Q: A lysine wedged between another lysine and a leucine, on a helix of a bacterial DUF190 domain-containing protein, marks the site where a nanobody is modelled. What are the sequences?

A: The target is: MTGIYLKFYVHEHHQHHGILLYEWLLERAKKLGIHGGSAFRAIAGFGQHGVLHEDHFFELAGNLPVEVVFMVSDEEAAQLLELIRQEKMHIFYVKIPAEYGVSNGE

The starting nanobody is: QVQLVESGGGLVQPGGSLRLSCVASGFSVSDSTSNWFRQAPGKEREFVAGVFPDDDSTYYADSVKGRFTVSRDDAKNTVYLQMNSLKPEDTGVYYCKRHNEARDETLWGQGTQVTVSS

A model of the two together, with the target as the first chain:
């Protein structure tokens, strides 16, 4: 099967409509009929707000990056990206063309 | 057997209006996420508008926002797309897509043609 491996990067404590943004993404994706998604919490990270060399990158209280991933069709990716855009959120994302399948052990 | 049937397409002049209907048979739409897609000749199918069943929130492609309105009538098992201020670039085949989360079922209609030209 072919599709898109769609990845979003959000902050762990970022909220949208009173719930965590990564939870909102998973809930909306499920409602759209996307068959699966996962959220992965980074142990550490830095991003577009980079830490200067003199200001050590240091995470004391968990607002770590969370990677939310989906294996989707072109239509499903478009639905999710348009939903995010309408909500006026600025979320970094990566689209990777992919071939995928399920092993059956036989 | 479950089916989605779109209707209401046709030929209309720029600036005109059409209302598309998507009627479901064999299941209820009250628990389904409903979406409209369109496809112009030689182009990929693109998202137009959607409505979520849990909170009735709606969302729209930027190209149609403010001109199109999606709605549903649960009693008639129907989802509508009201299209106002139509433009030639709105020309295409319009498809209804529904997903019922509880049943894990996704359905597509056969499409209805919309042509906007002078």
């Amino acid at each position: 099967m072919t599709g898109i491996y769609l990845k979003f990067y959000v902050h762990e404590h970022h909220q949208h409509h009173g719930i965590l943004l990564y939870e909102w993404l998973l809930e909306r994706a499920k409602k759209l009929g996307i068959h699966g998604g996962s959220a992965f919490r980074a142990i550490a990270g830095f991003g577009q707000h980079g830490v200067l060399h003199e200001d050590h990158f240091f995470e004391l209280a968990g607002n770590l990056p969370v990677e939310v991933v989906f294996m989707v069709s072109d239509e499903e990716a478009a639905q999710l990206l348009e939903l995010i855009r309408q909500e006026k959120m600025h979320i970094f994302y990566v689209k990777i063309p992919a071939e995928y399948g399920v092993s059956n052990g036989e | 057997q479950v089916q989605l049937v779109e209707s209401g397409g046709g030929l209309v002049q720029p600036g005109g209006s059409l209302r598309l209907s998507c009627v479901a048979s064999g299941f209820s739409v009250s628990d389904s996420t409903s979406n409209w897609f369109r496809q112009a000749p030689g182009k990929e199918r693109e998202f137009v508008a959607g409505v979520f069943p849990d909170d009735d929130s709606t969302y729209y492609a930027d190209s149609v926002k403010g001109r199109f309105t999606v709605s549903r009538d649960d009693a008639k098992n129907t989802v509508y797309l009201q299209m106002n201020s139509l433009k030639p670039e709105d020309t295409g085949v319009y498809y209804c897509k529904r997903h019922n989360e509880a049943r894990d079922e996704t359905l597509w209609g056969q499409g209805t043609q919309v042509t906007v030209s002078s």

Numbering runs sequentially along each chain, with no antibody scheme. All structures and binding effects here are computed, and none is an experimental finding.

Q: How does the binder sit at the start?

A: That lysine is the target's K31. The binder's F52 lies against it and against R28, L32 and L83, while binder D54 and D55 form salt bridges with R28. Along a second target helix, framework residues F37 and F47 cover E75, Q79 and E82. Each step is compared with the incumbent, the best design so far.

Q: What happens to binding with P53F, in CDR2?

A: It is predicted to improve. The proline has no stable contact, whereas phenylalanine rests on target K31, plausibly because a flat ring suits the hydrocarbon stem of a lysine. Binder Y59 also gains contact with target L32 and a hydrogen bond to Q79, and binder K97 bonds to the L32 backbone. This becomes the incumbent.

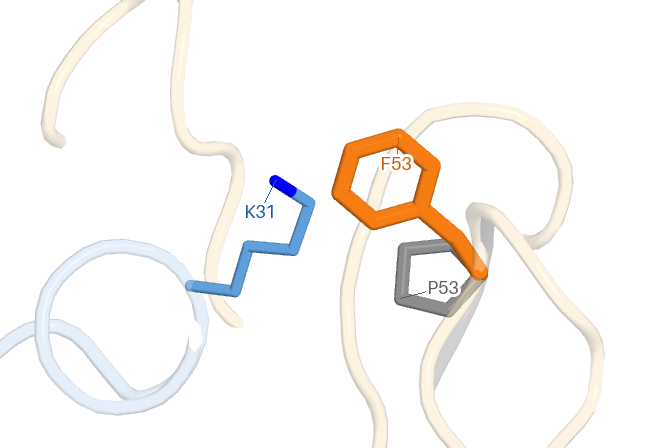
P53F beside target K31, with the old side chain gray, the new one orange and the target's residues blue. Throughout, dashed lines are the polar contacts of just the one model drawn; the discussion ignores those that don't recur across predictions.

Q: What would you expect from N35I, in CDR1?

A: Probably no real change in binding. The asparagine hydrogen-bonds to target Q79, while isoleucine only grazes Q79 and L32. That bond seems dispensable, but the substitution brings no gain and is dropped.

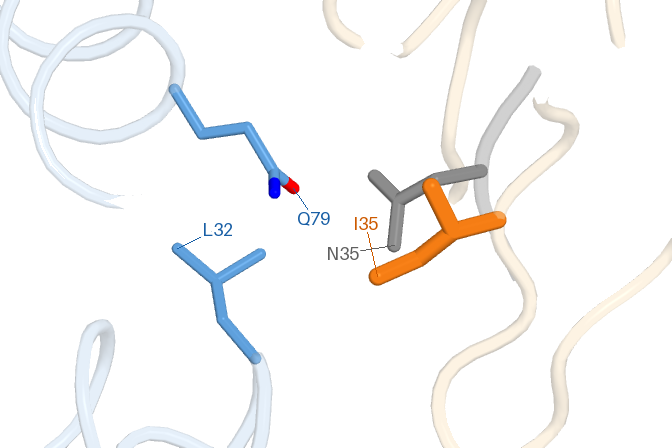
N35I with target L32 and Q79.

Q: Is the effect of E101Y, in CDR3, positive, negative or null?

A: Positive, by prediction. Glutamate lies against target K30 and K31 and forms salt bridges with both. Tyrosine gives up the charge pairing but keeps the packing, perhaps covering the lysine stems better. Binder W108 gains contact with target E75, while the extra Y59 and K97 contacts that came with P53F disappear. The incumbent now carries P53F and E101Y.

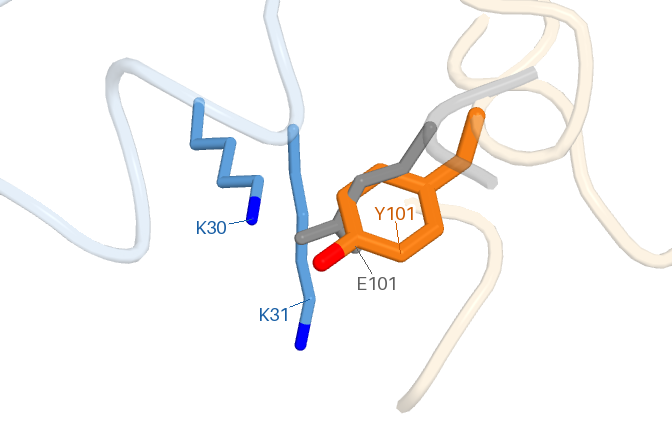
E101Y with target K30 and K31.

Q: With F53V and Y59F together, both in CDR2, is binding stronger or weaker?

A: Much weaker in the model. Valine hardly reaches target K31, which the ring covered. Y59 lies across target Q79, E82, L83 and Q86; without its hydroxyl, the ring contacts L32, Q79 and L83 instead. Binder K97 also loses its bond to Q79, and W108 its contact with E75. Either substitution could be responsible, and neither is kept.

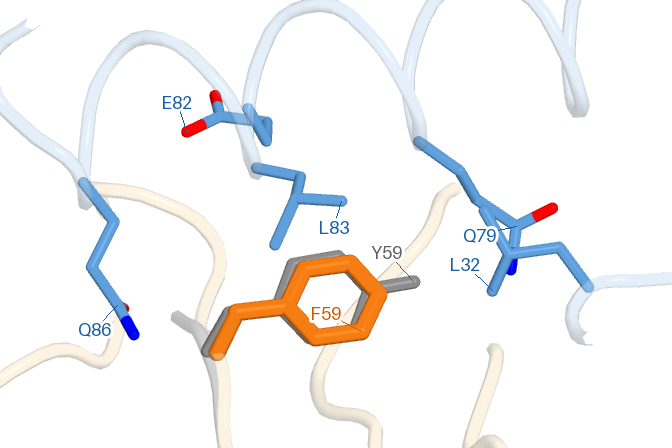
Y59F with target L32, Q79, E82, L83 and Q86.

Q: Does Y101L with D104V, both in CDR3, enhance binding?

A: No, it reduces predicted binding. Leucine still sits on target K30 and K31, as tyrosine does, and valine loses only the aspartate's faint touch on target H35. Such small differences don't explain the drop or show which substitution causes it. The incumbent stays.

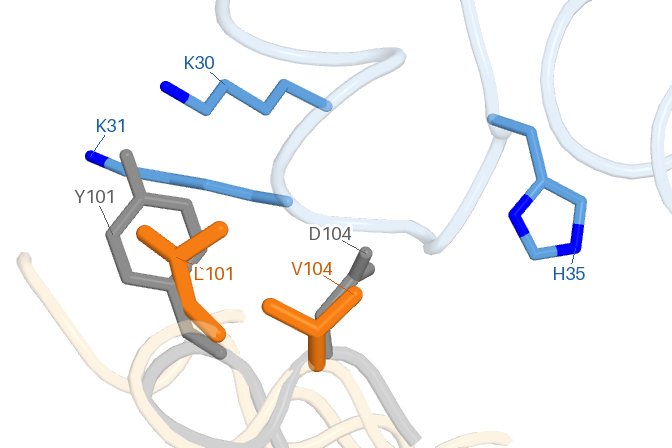
Y101L and D104V with target K30, K31 and H35.

Q: What does S57V, in CDR2, do to binding?

A: Predicted binding holds steady. Serine skims target R28, and valine skims L83 and E87 as well, without settling on any. Binder F53 loses its contact with K31, and D54 loses both its salt bridge to R28 and its unfavorable closeness to E27. The substitution is not adopted.

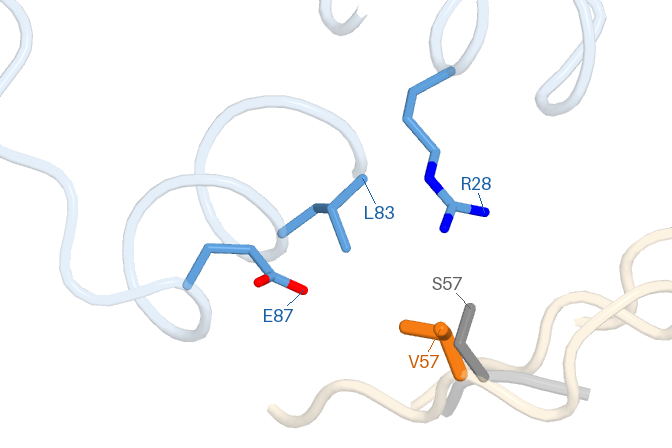
S57V with target R28, L83 and E87.

Q: What happens if we go with Y59K and D104S?

A: Predicted binding gets far weaker, and the binder can no longer be placed reliably. Y59 spans four residues of a target helix, while D104 merely brushes target H35. Trading the ring for a flexible, charged chain is the likelier cause, though the pair doesn't isolate it. Both are discarded.

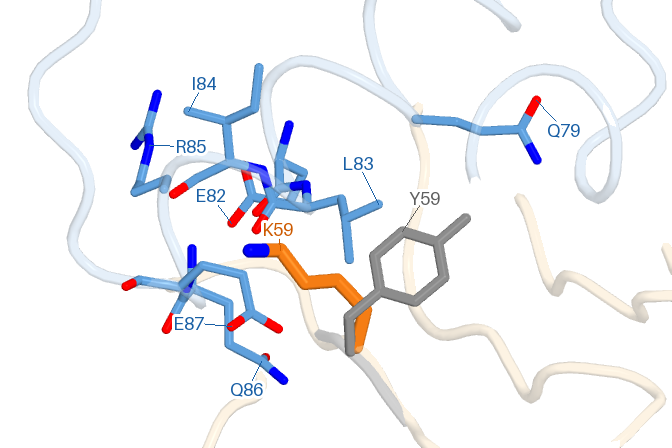
Y59K, with the variant laid onto the earlier design's pose, near target Q79, E82, L83 and Q86.

Q: What would you expect K97F, in CDR3, to do?

A: Probably weaken binding severely, as the prediction yields no trustworthy pose. The lysine hydrogen-bonds to target Q79, near the acidic E75 and E76. Phenylalanine offers neither a donor nor a positive charge, and its bulk may fit this polar spot poorly. The incumbent keeps K97.

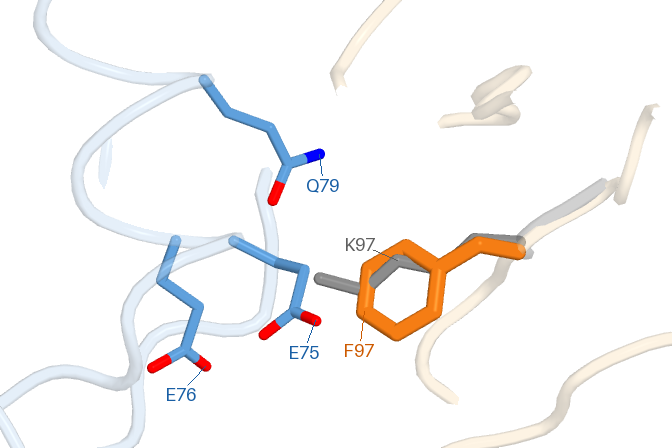
K97F with target E75, E76 and Q79.

Q: Is the effect of N35G in CDR1 plus E105K in CDR3 positive, negative or null?

A: The computed effect is positive. Glycine gives up the hydrogen bond to target Q79, and position 105 has no lasting target contact as either residue. Elsewhere, the backbone of binder Y60 gains a bond to target R85, and binder D62 is no longer close to the like-charged E82. A subtle reseating may help, but neither substitution can take the credit alone. Both join P53F and E101Y in the incumbent.

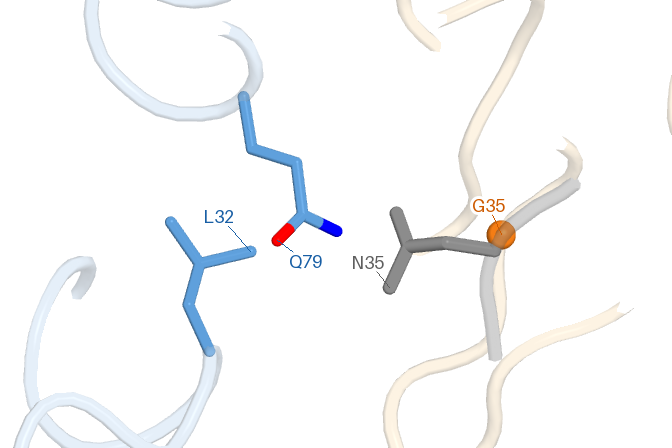
N35G with target L32 and Q79.

Q: With F53P, back to proline, is binding stronger or weaker?

A: Far weaker, as predicted. The contact of position 53 with target K31 vanishes, and binder Y101 comes away from K30 too. This lone reversal supports the idea that the ring helps seat the binder on the lysine pair. F53 stays.

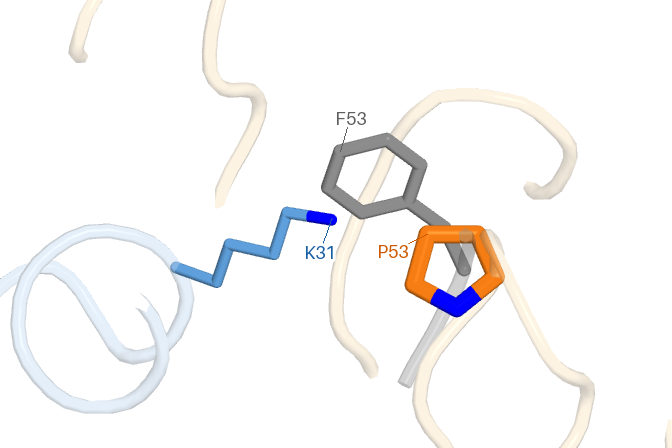
F53P beside target K31.

Q: Does S57V enhance binding in this newer incumbent?

A: No, modelled binding is essentially unaltered. Valine again adds only glancing contact with target L83 and E87 to the serine's brush with R28. Position 57 appears too peripheral for a small hydrophobic group to matter, and serine remains.

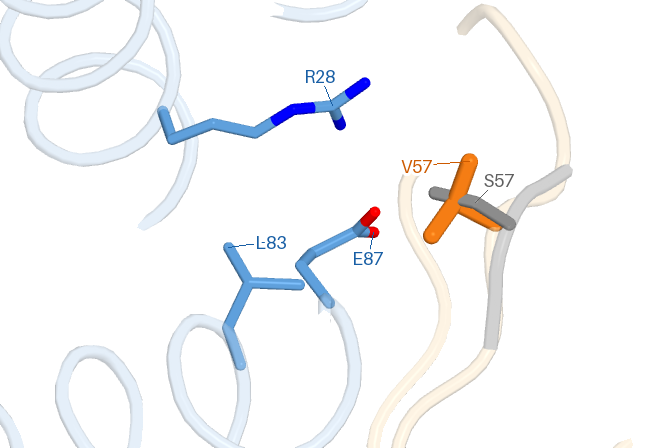
S57V with target R28, L83 and E87.

Q: What does D31E, in the binder's CDR1, do?

A: Nothing notable to predicted binding. Neither acid makes a persistent contact with the target, so the extra methylene seems to have nothing to reach. It is not carried forward.

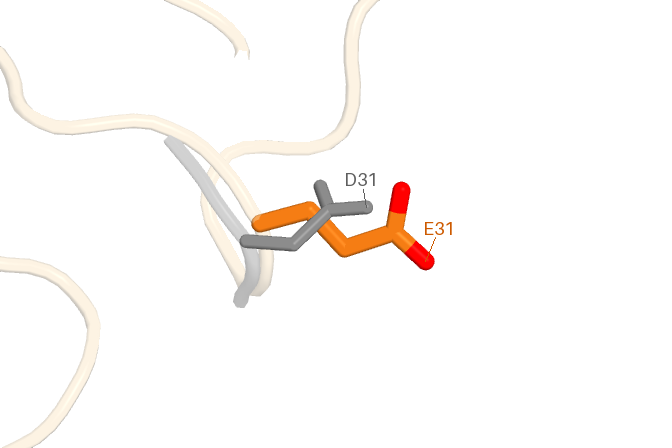
D31E, with no target residue close enough to be drawn.

Q: What happens to binding with Y59T?

A: It gets much weaker in the prediction. Threonine keeps target L83 and Q86 but loses Q79 and E82, and the Y60 backbone bond to R85 goes too. Since this substitution comes alone, it shows that position 59 matters, probably because a short side chain cannot span the helix face even with a hydroxyl. Tyrosine stays.

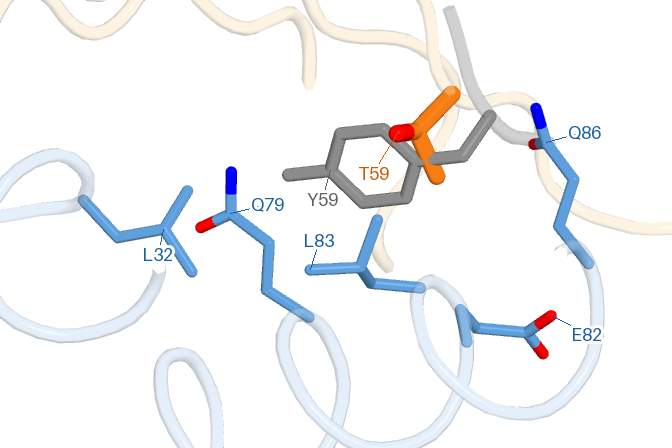
Y59T with target L32, Q79, E82, L83 and Q86.

Q: What would you expect from D31E together with D56G, in CDR2?

A: Probably little change in binding. Neither binder position holds onto the target before or after. The Y60 bond to target R85 is lost without evident cost, which suggests that it is not decisive by itself. The incumbent is unchanged.

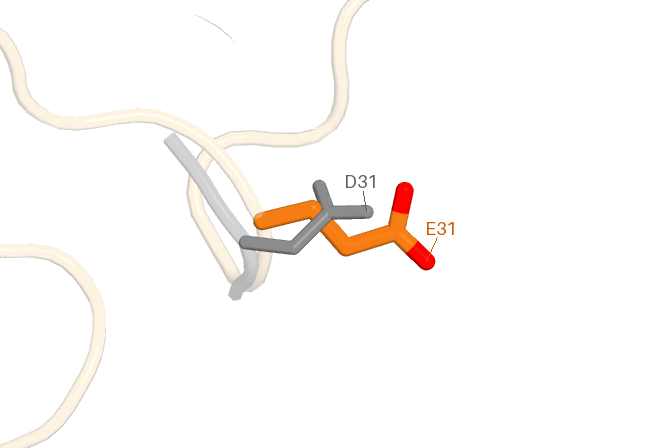
D31E, with no target residue near enough to show.

Q: Is the effect of Y59Q with H99Y, in CDR3, positive, negative or null?

A: Strongly negative in the model, with no dependable pose. Glutamine removes the ring that lies across target Q79, E82, L83 and Q86, and tyrosine enlarges a histidine that rests on target L32 and G33. The loss of Y59 could suffice, so H99Y cannot be judged separately. Neither is kept.

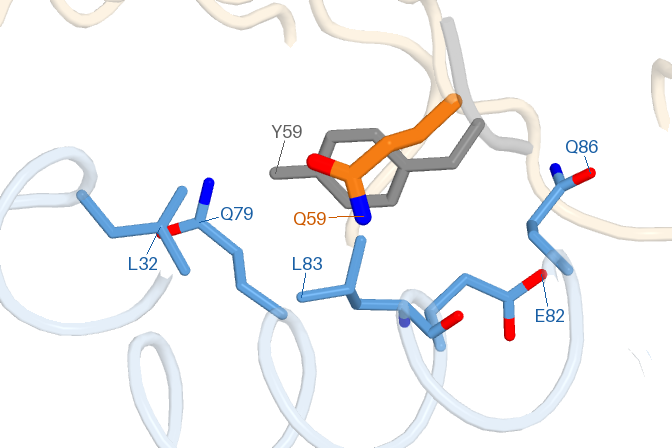
Y59Q with target L32, Q79, E82, L83 and Q86.

Q: With Y101E, restoring the glutamate, is binding stronger or weaker?

A: Neither; it is predicted to be about equal. Packing on target K30 and K31 gives way to a salt bridge with K31. Tyrosine's earlier advantage doesn't reappear with G35 and K105 present, so it may depend on the rest of the binder. The incumbent retains Y101.

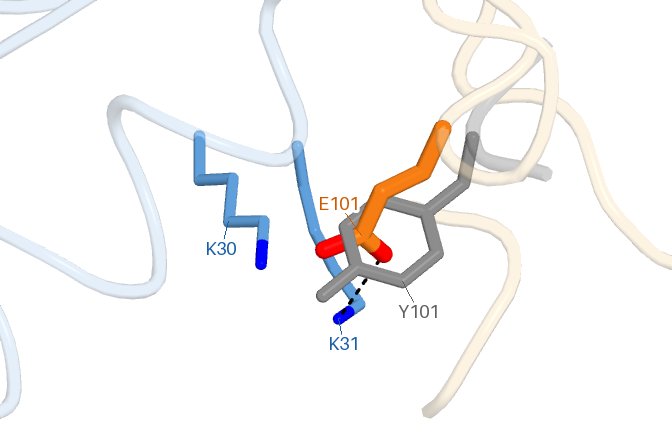
Y101E with target K30 and K31.

Q: Does Y59R with K97S enhance binding?

A: No, it sharply reduces predicted binding, and the binder adopts a different pose. Arginine lands on target N63 and serine on target F57, away from the original site. Both replaced residues contacted Q79, so the pair may release that helix, though their shares can't be separated. The variant is set aside.

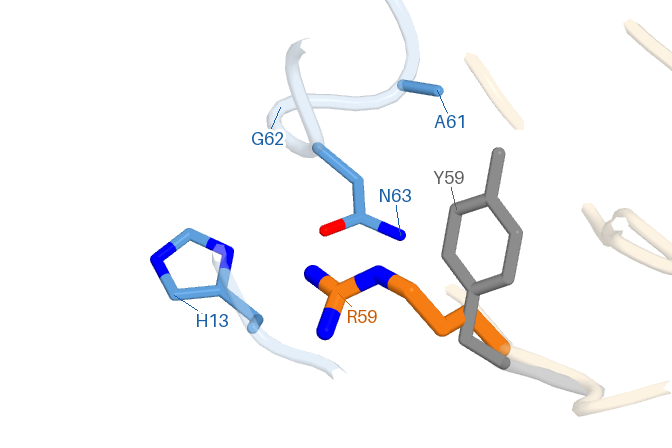
Y59R, with the old binder laid onto the new pose, near target H13, A61, G62 and N63.

Q: Which design is best overall?

A: The one with N35G, P53F, E101Y and E105K. Its predicted binding is far better than the start's, and its interface is modelled with confidence.

Its sequence is: QVQLVESGGGLVQPGGSLRLSCVASGFSVSDSTSGWFRQAPGKEREFVAGVFFDDDSTYYADSVKGRFTVSRDDAKNTVYLQMNSLKPEDTGVYYCKRHNYARDKTLWGQGTQVTVSS

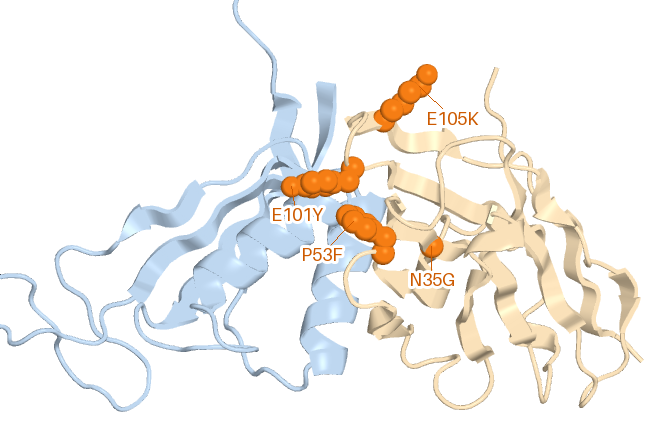
The whole final complex, with the target pale blue, the binder pale orange and the side chains that differ from the start as orange spheres.

Q: What does this target want from a binder?

A: The predictions favor aromatic cover on two helices. On one, binder F53 rests on target K31, beside F52 on R28, K31, L32 and L83. Position 101 meets the lysine pair and accepts tyrosine or, in the best design, glutamate. On the other helix, they favor tyrosine at 59, spanning target Q79, E82, L83 and Q86, and lysine at 97, hydrogen-bonded to Q79.

Around these, binder D54 and D55 pair with target R28, D62 pairs with R85, H99 rests on L32 and G33, and F37, F47 and W108 cover the stretch from E75 to E82, though none is tested alone. Binder positions 31, 56 and 57 tolerate the substitutions tried, and 35 can do without its hydrogen bond.

The predictions argue against proline at 53, phenylalanine at 97 and shortening Y59. Every variant lacking that tyrosine fares far worse, although only threonine is tried by itself.